The target is a tail assembly chaperone from Methylomagnum ishizawai, or possibly one domain of that protein.

Target sequence: MSEPKITLKPESGETTVTDALGRRLALRKPGRVRSFKFFEALGAQASVNPMCVQMFQFALFLTAIDGKPVEPCHTLIDMEALADVLGDEGCGAIDRAAQEAWGQSQEEALTAAIKKWRAMLDSGKPLGS

Its site is largely helical. One part runs from R32 to M51 and includes F36, F39, V48 and P50. The other runs from Q106 through W117 and L121 to a loop containing L127. The binder is a minibinder of 63 residues that presents two helices to this surface.

Starting binder sequence: SEEEEEGLSPEERAELRTKRVILASIAIYAGYLLQALEVADDEYKPKIEELLRNAQAVSYALR

Modelled complex:
């Protein structure tokens, strides 16, 4: 790999997956504001619980089930209800498909943000200085 | 790390690992907040900054 210009495959912002129950799930890569609104709806306490985040992260990606649009979840109750509809089969399919489609680029961007966060903690400076 | 666990009791090792998990989870949450802050408008920017300050205070208390 000595090429100065590396042509990467364009990352699709949308993908679909068929779950084990035969449902066709449409997914979209979340923007940064949608990601914030997901954590806002989940609540700060649940947002730092990795089990809660894993349980509800389908809400970041899912846009339609069998062609029927899914309304964004605004509360934990909305997320719980939709999780019950999807079941393990739906949630698992979404997790796998999102990881395959966007996992590397999202991990890279998040890793950079986490490094910035940890540097802020190590410096001892308050946020906004 | 193995160096920080050297000489600790099993209870102390469990407490250290618990603190590390919580700090890592806060870091992930804060990472998403920092990403959102980059594109936030004036309405959301103060909200995100307050959450980041709270995450910072909790992180210092745990360290």
């Amino acid at each position: 790999m000595s090429e100065p210009k590396i042509t990467l495959k364009p990352e699709s912002g949308e993908t679909t997956v068929t779950d084990a129950l035969g449902r066709r799930l449409a997914l979209r890569k979340p923007g940064r504001v949608r990601s914030f609104k997901f954590f806002e709806a989940l609540g700060a306490q649940a947002s730092v619980n990795p089990m809660c985040v894993q349980m509800f992260q389908f809400a970041l990606f899912l846009t339609a089930i069998d062609g029927k649009p899914v309304e964004p979840c605004h509360t934990l109750i909305d997320m719980e209800a939709l999780a019950d509809v999807l079941g393990d089969e739906g949630c698992g399919a979404i997790d796998r498909a999102a990881q395959e489609a966007w996992g590397q680029s999202q991990e890279e961007a998040l890793t950079a943000a986490i490094k910035k966060w940890r540097a802020m903690l190590d410096s001892g400076k308050p946020l906004g200085s | 790390s193995e160096e920080e666990e050297e000489g600790l009791s099993p209870e102390e090792r469990a407490e250290l690992r618990t603190k590390r998990v919580i700090l890592a989870s806060i870091a992930i949450y804060a990472g998403y907040l920092l990403q959102a802050l980059e594109v936030a408008d004036d309405e959301y920017k103060p909200k995100i900054e307050e959450l980041l300050r709270n995450a910072q205070a909790v992180s210092y208390a745990l360290r």

All structures and changes in binding described here are computational predictions, not measurements. Each design adds substitutions to the current lead, initially the starting binder, and is compared with it.

The first design makes Y44Q in the binder's second helix, where tyrosine rests against the target's F36 and K37. Predicted binding improves, and this design becomes the current lead. Glutamine retains the F36 contact but leaves K37. Elsewhere, binder I22 reaches target P50, binder L34 meets target A113, and binder Y32 forms a hydrogen bond with target Q106. A smaller residue at position 44 may let the whole binder settle more favorably.

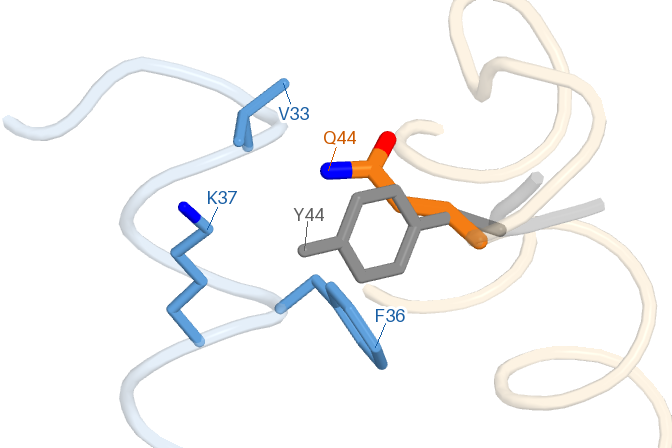
Y44Q, with the old side chain in gray, the new one in orange and target residues V33, F36 and K37 in blue. The close-ups each come from a single predicted structure, whose polar contacts are dashed; the text goes by what most predictions agree on, which may be fewer bonds.

I22L alters the first-helix isoleucine that now touches the target's P50. Compared with the current lead, it produces much looser predicted binding. Leucine still touches P50, so the contacts do not explain the loss, although the different branching of the two side chains may matter.

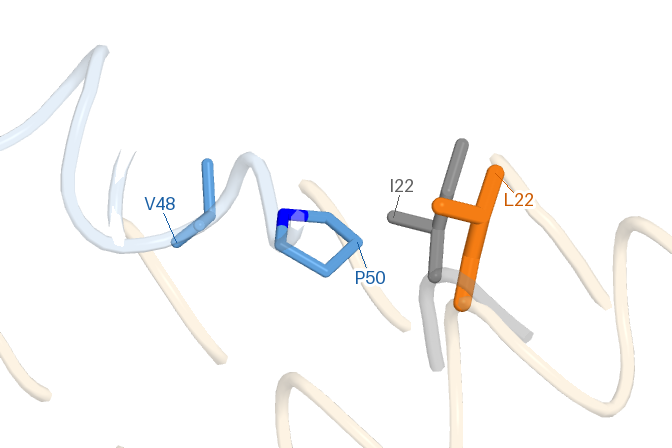
I22L beside target residues V48 and P50.

L52F replaces a second-helix leucine lying against the target's W117 and L127. This substitution is predicted to hinder binding greatly. Phenylalanine keeps both partners and adds target M120, while binder S59 meets target W117. However, binder Y32, Q44 and R53 lose their respective contacts with target Q106, F36 and L127. The larger ring probably fits only by displacing other parts of the interface.

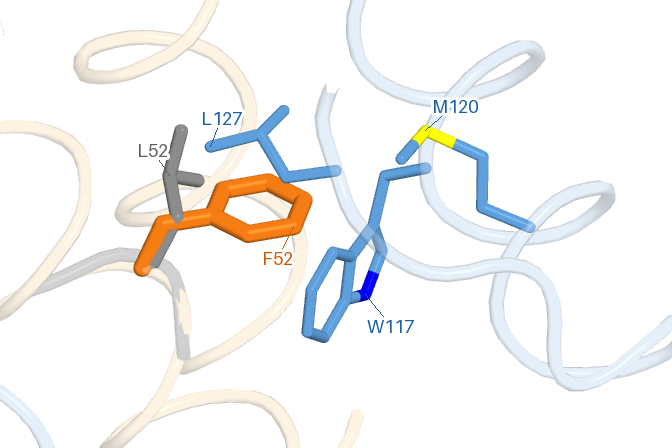
L52F among target residues W117, M120 and L127.

S25D+L33V changes the first helix, where serine touches the target's P50 and leucine grazes its F36. The variant shows far poorer predicted binding, and its position on the target becomes uncertain. A charge beside the nonpolar proline could be costly, as could valine's weaker preference for helices, but the two effects cannot be separated.

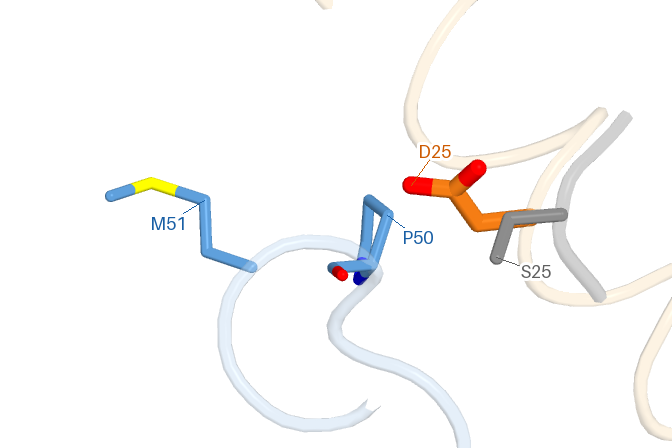
S25D near target residues P50 and M51, with the variant superimposed on the earlier design's pose.

V21F+S25G changes the same serine together with a valine one turn earlier that has no consistent target contact. Modelled binding improves, and both substitutions enter the current lead. F21 lies against the target's P50 and M51, glycine only brushes P50, and the hydrogen bond from binder Y32 to target Q106 disappears. The ring plausibly covers more nonpolar surface while glycine leaves it room, though neither substitution is tested alone.

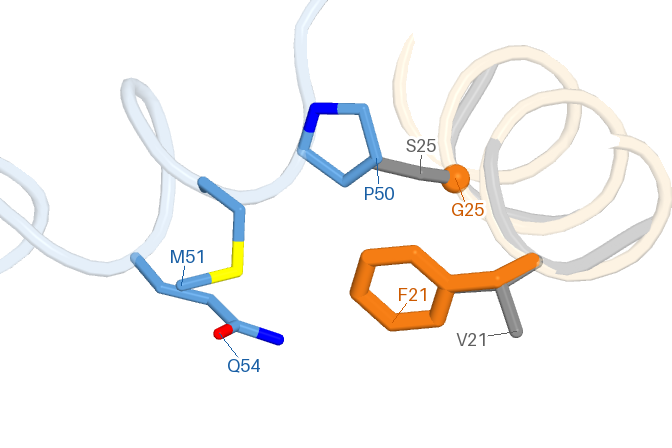
V21F+S25G beside target residues P50, M51 and Q54.

R13K+S59H pairs a first-helix arginine that makes no regular contact with a second-helix serine that touches the target's L121. Predicted binding is equivalent to that of the current lead, which is retained. K13 stays clear of the target and H59 still meets L121, while binder Q56 leaves target P126 and binder R63 leaves L121. Histidine seems to be accommodated, with some rearrangement nearby.

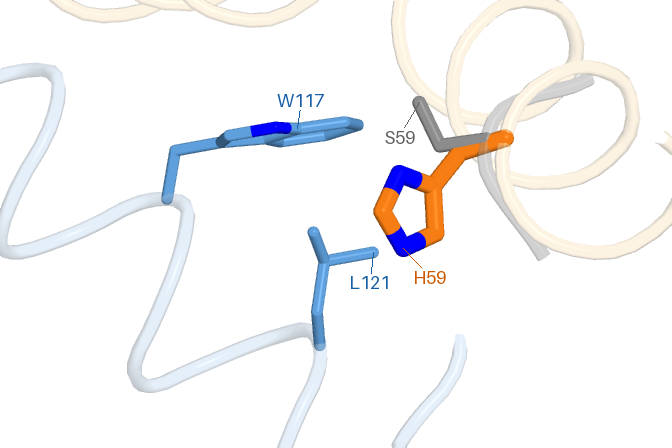
S59H beside target residues W117 and L121.

In R53I, the residue replaced is a second-helix arginine resting on the target's L127. The substitution strongly hinders predicted binding, and the new side chain cannot be placed reliably. Arginine can lay its long aliphatic stem against a leucine while keeping its charge in water, an arrangement that the short, branched isoleucine presumably cannot reproduce.

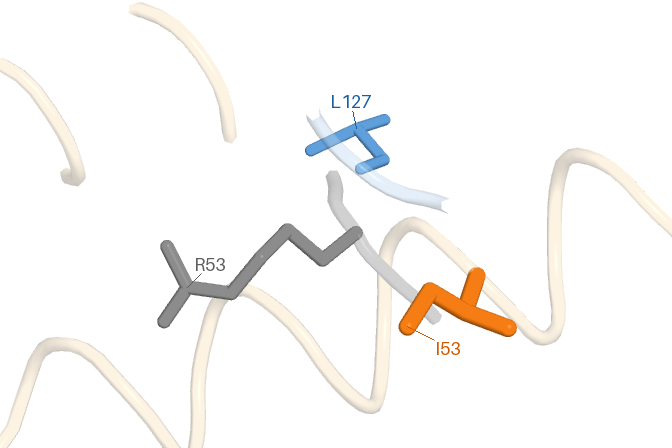
R53I near target residue L127.

Q35M concerns a first-helix glutamine that contacts the target's R32 and L110 and forms a hydrogen bond to the backbone of its A109. The variant shows far poorer computed binding. Methionine keeps a main-chain hydrogen bond to R32 and touches R32, A109, L110 and A113, but the bond to A109 is gone. Binder I22 also leaves target P50, and binder Q44 and K47 leave target F36, although binder L33 reaches it. The glutamine amide probably fixes the helix in a way that added nonpolar contact cannot.

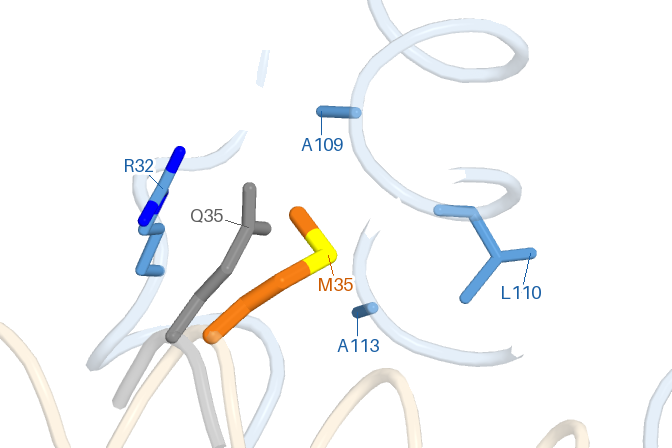
Q35M among target residues R32, A109, L110 and A113.

Q44D returns to the glutamine that lies against the target's F36. Predicted binding improves, and aspartate is carried forward in the current lead. It preserves the F36 contact and forms a salt bridge with target K37. This charge pairing is the likely benefit, and it apparently outweighs the closer approach of binder K47 to the same positively charged lysine.

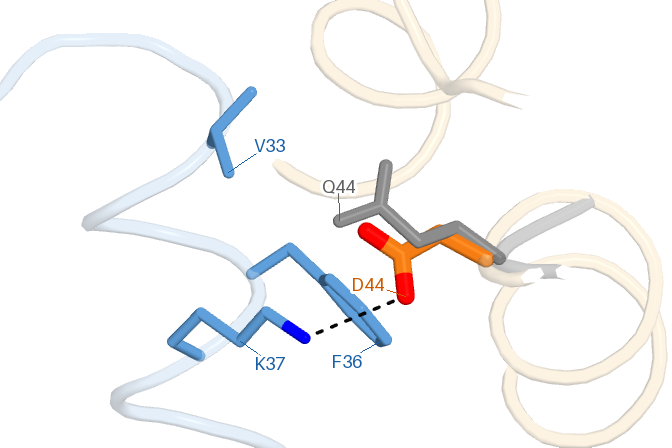
Q44D beside target residues V33, F36 and K37.

L52E again replaces the leucine next to the target's W117 and L127. Relative to the current lead, it produces much looser modelled binding. Glutamate finds no stable partner, and binder Q56 and Y60 lose their hydrogen bonds to the backbone of target K125 and L121, respectively. Taken with L52F, this suggests that the position needs both the nonpolar character and the moderate size of leucine.

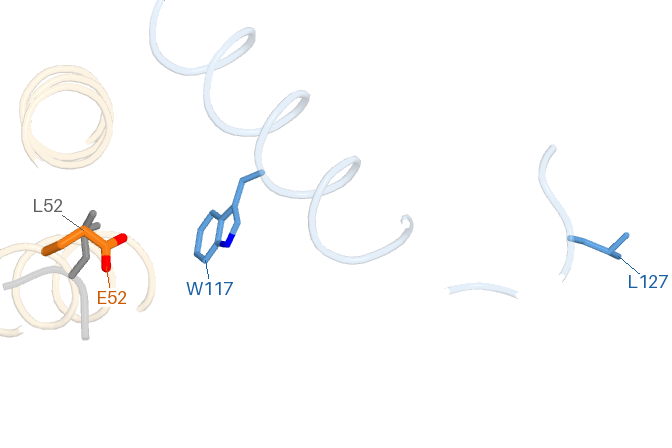
L52E near target residues W117 and L127.

I48K exchanges a second-helix isoleucine that sits against the target's F36. This is predicted to hinder binding severely, and the model no longer settles on a dependable pose. Lysine would probably remove hydrophobic cover from the ring and bring positive charge toward a helix that already carries target R32 and K37.

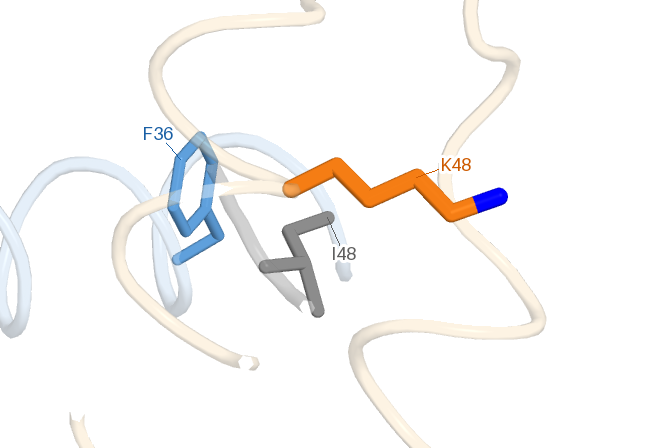
I48K near target residue F36, with the variant superimposed on the earlier design's pose.

N54D alters a second-helix asparagine in marginal contact with the target's A44 and V48. The variant shows poorer predicted binding. Aspartate makes no lasting contact, binder V58 leaves target V48, and binder Q35 leaves target L110. Because the two side chains are similar in size, the likely cause is a charge placed beside a nonpolar patch.

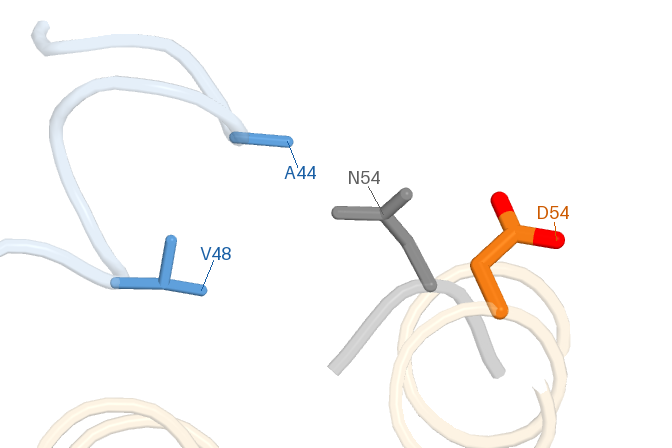
N54D near target residues A44 and V48.

E49Q+R63S replaces a second-helix glutamate that grazes the target's L127, along with the terminal arginine, which bonds to the backbone of target L121 and pairs with target D122. Predicted binding remains comparable, so the current lead stands. Neither new residue holds on to the target, while binder Q56 gains contact with L127. The terminal salt bridge may be too exposed to contribute much, unless the accompanying changes offset its loss.

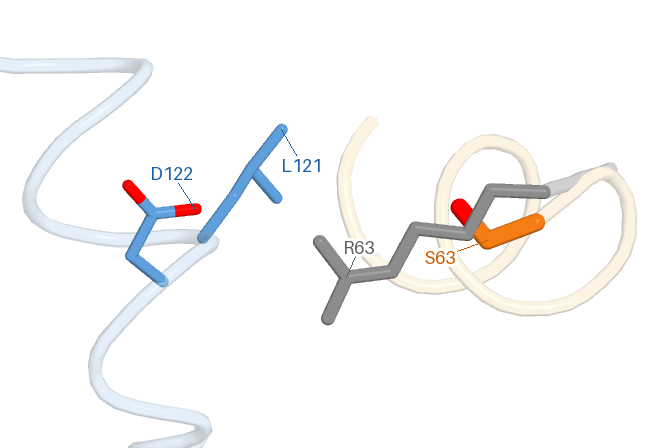
R63S near target residues L121 and D122.

I26M+E38R changes two first-helix residues, an isoleucine against the target's V48 and a glutamate in a salt bridge with its R32. The pair produces much looser predicted binding than the current lead, with no trustworthy arrangement of the complex. Turning an attraction to R32 into a repulsion is a plausible cause, but methionine may also fit poorly against V48.

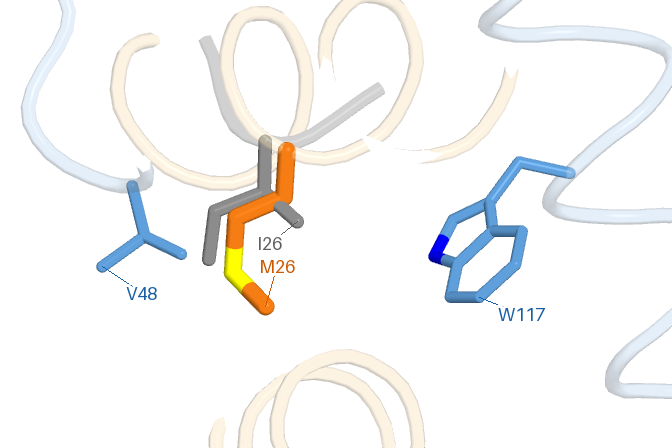
I26M near target residues V48 and W117.

E49H acts alone on the glutamate at the fringe of the target's L127. It is predicted to be binding-neutral and is not carried forward. Histidine just reaches target G128, and binder Q56 again picks up L127. As with glutamine here, the result suggests a peripheral position whose negative charge is dispensable.

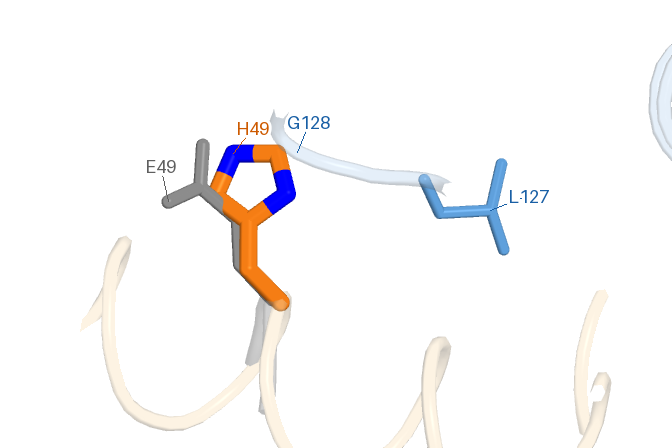
E49H near target residues L127 and G128.

Y29M+L34F involves a first-helix tyrosine touching the target's F39, S47 and V48, and a leucine touching its A113 and W117. The variant shows essentially unchanged predicted binding, and the current lead is kept. M29 gives up V48, whereas F34 adds target K116. Binder I26, Y32 and L33 also gain contacts with target W117, S35 and F36, respectively. Both positions may accept other large hydrophobic residues, or a gain at one may mask a loss at the other.

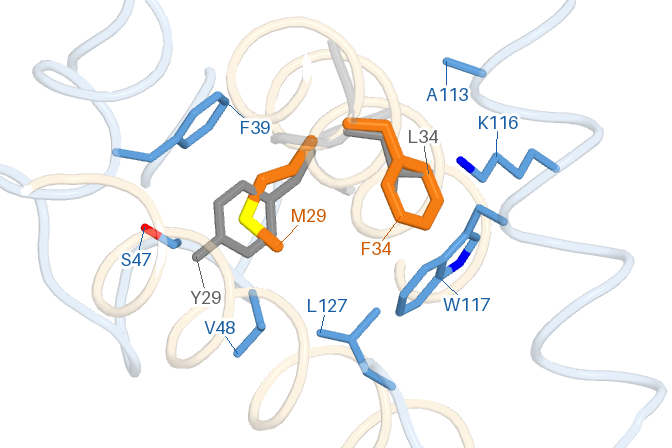
Y29M+L34F among target residues F39, S47, V48, A113, K116, W117 and L127.

I28V shortens a first-helix isoleucine that only skims the target's L110 and I114. Modelled binding remains comparable, and the substitution is not adopted. Valine makes the same faint contacts, so the missing carbon probably buried little target surface.

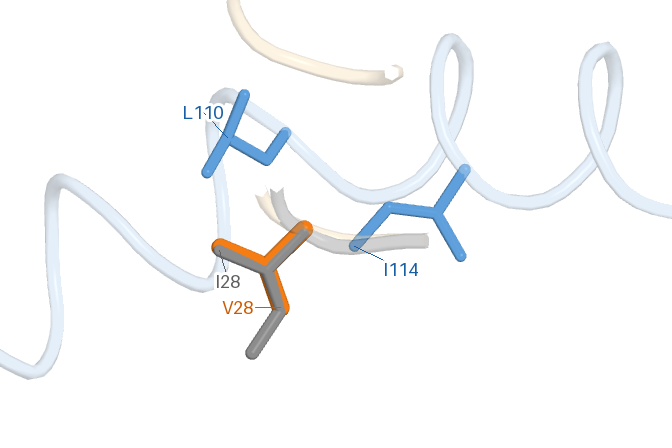
I28V near target residues L110 and I114.

The best design overall is the lead established by Q44D. It differs from the starting binder by V21F+S25G+Y44D, has a confidently modelled interface, and is predicted to bind far better.

Final binder sequence: SEEEEEGLSPEERAELRTKRFILAGIAIYAGYLLQALEVADDEDKPKIEELLRNAQAVSYALR

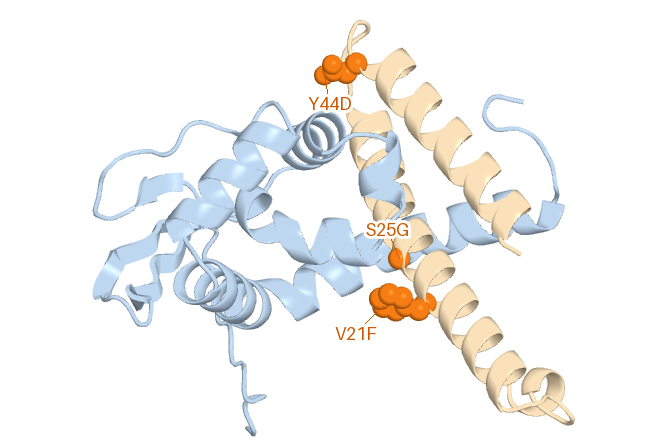
The final complex, with the target in pale blue, the binder in pale orange and the side chains that differ from the start as orange spheres.

For this target, the predictions favor closely fitted nonpolar side chains supported by well-placed polar ones. Binder I48 covers target F36, binder L52 fits against target W117 and L127, and binder R53 also rests on L127. At the target's P50 and M51, the preferred arrangement is binder I22 with the combination of F21 and G25. Large hydrophobic residues at binder positions 29 and 34 cover the surfaces around target F39 and W117. Among polar contacts, the predictions favor glutamine at binder position 35 for the backbone of target A109 and aspartate at 44 for target K37. Binder E38 pairs with target R32, and binder Q56 and Y60 bond to the target's backbone, although their individual contributions are not isolated.

The predictions disfavor charge at binder positions 48, 52 and 54, extra bulk at 52, leucine at 22, and the hydrophobic replacements Q35M and R53I. The pairs S25D+L33V and I26M+E38R are also best avoided. Binder positions 28 and 49 appear more permissive, as do 13, 59 and 63 in the combinations examined.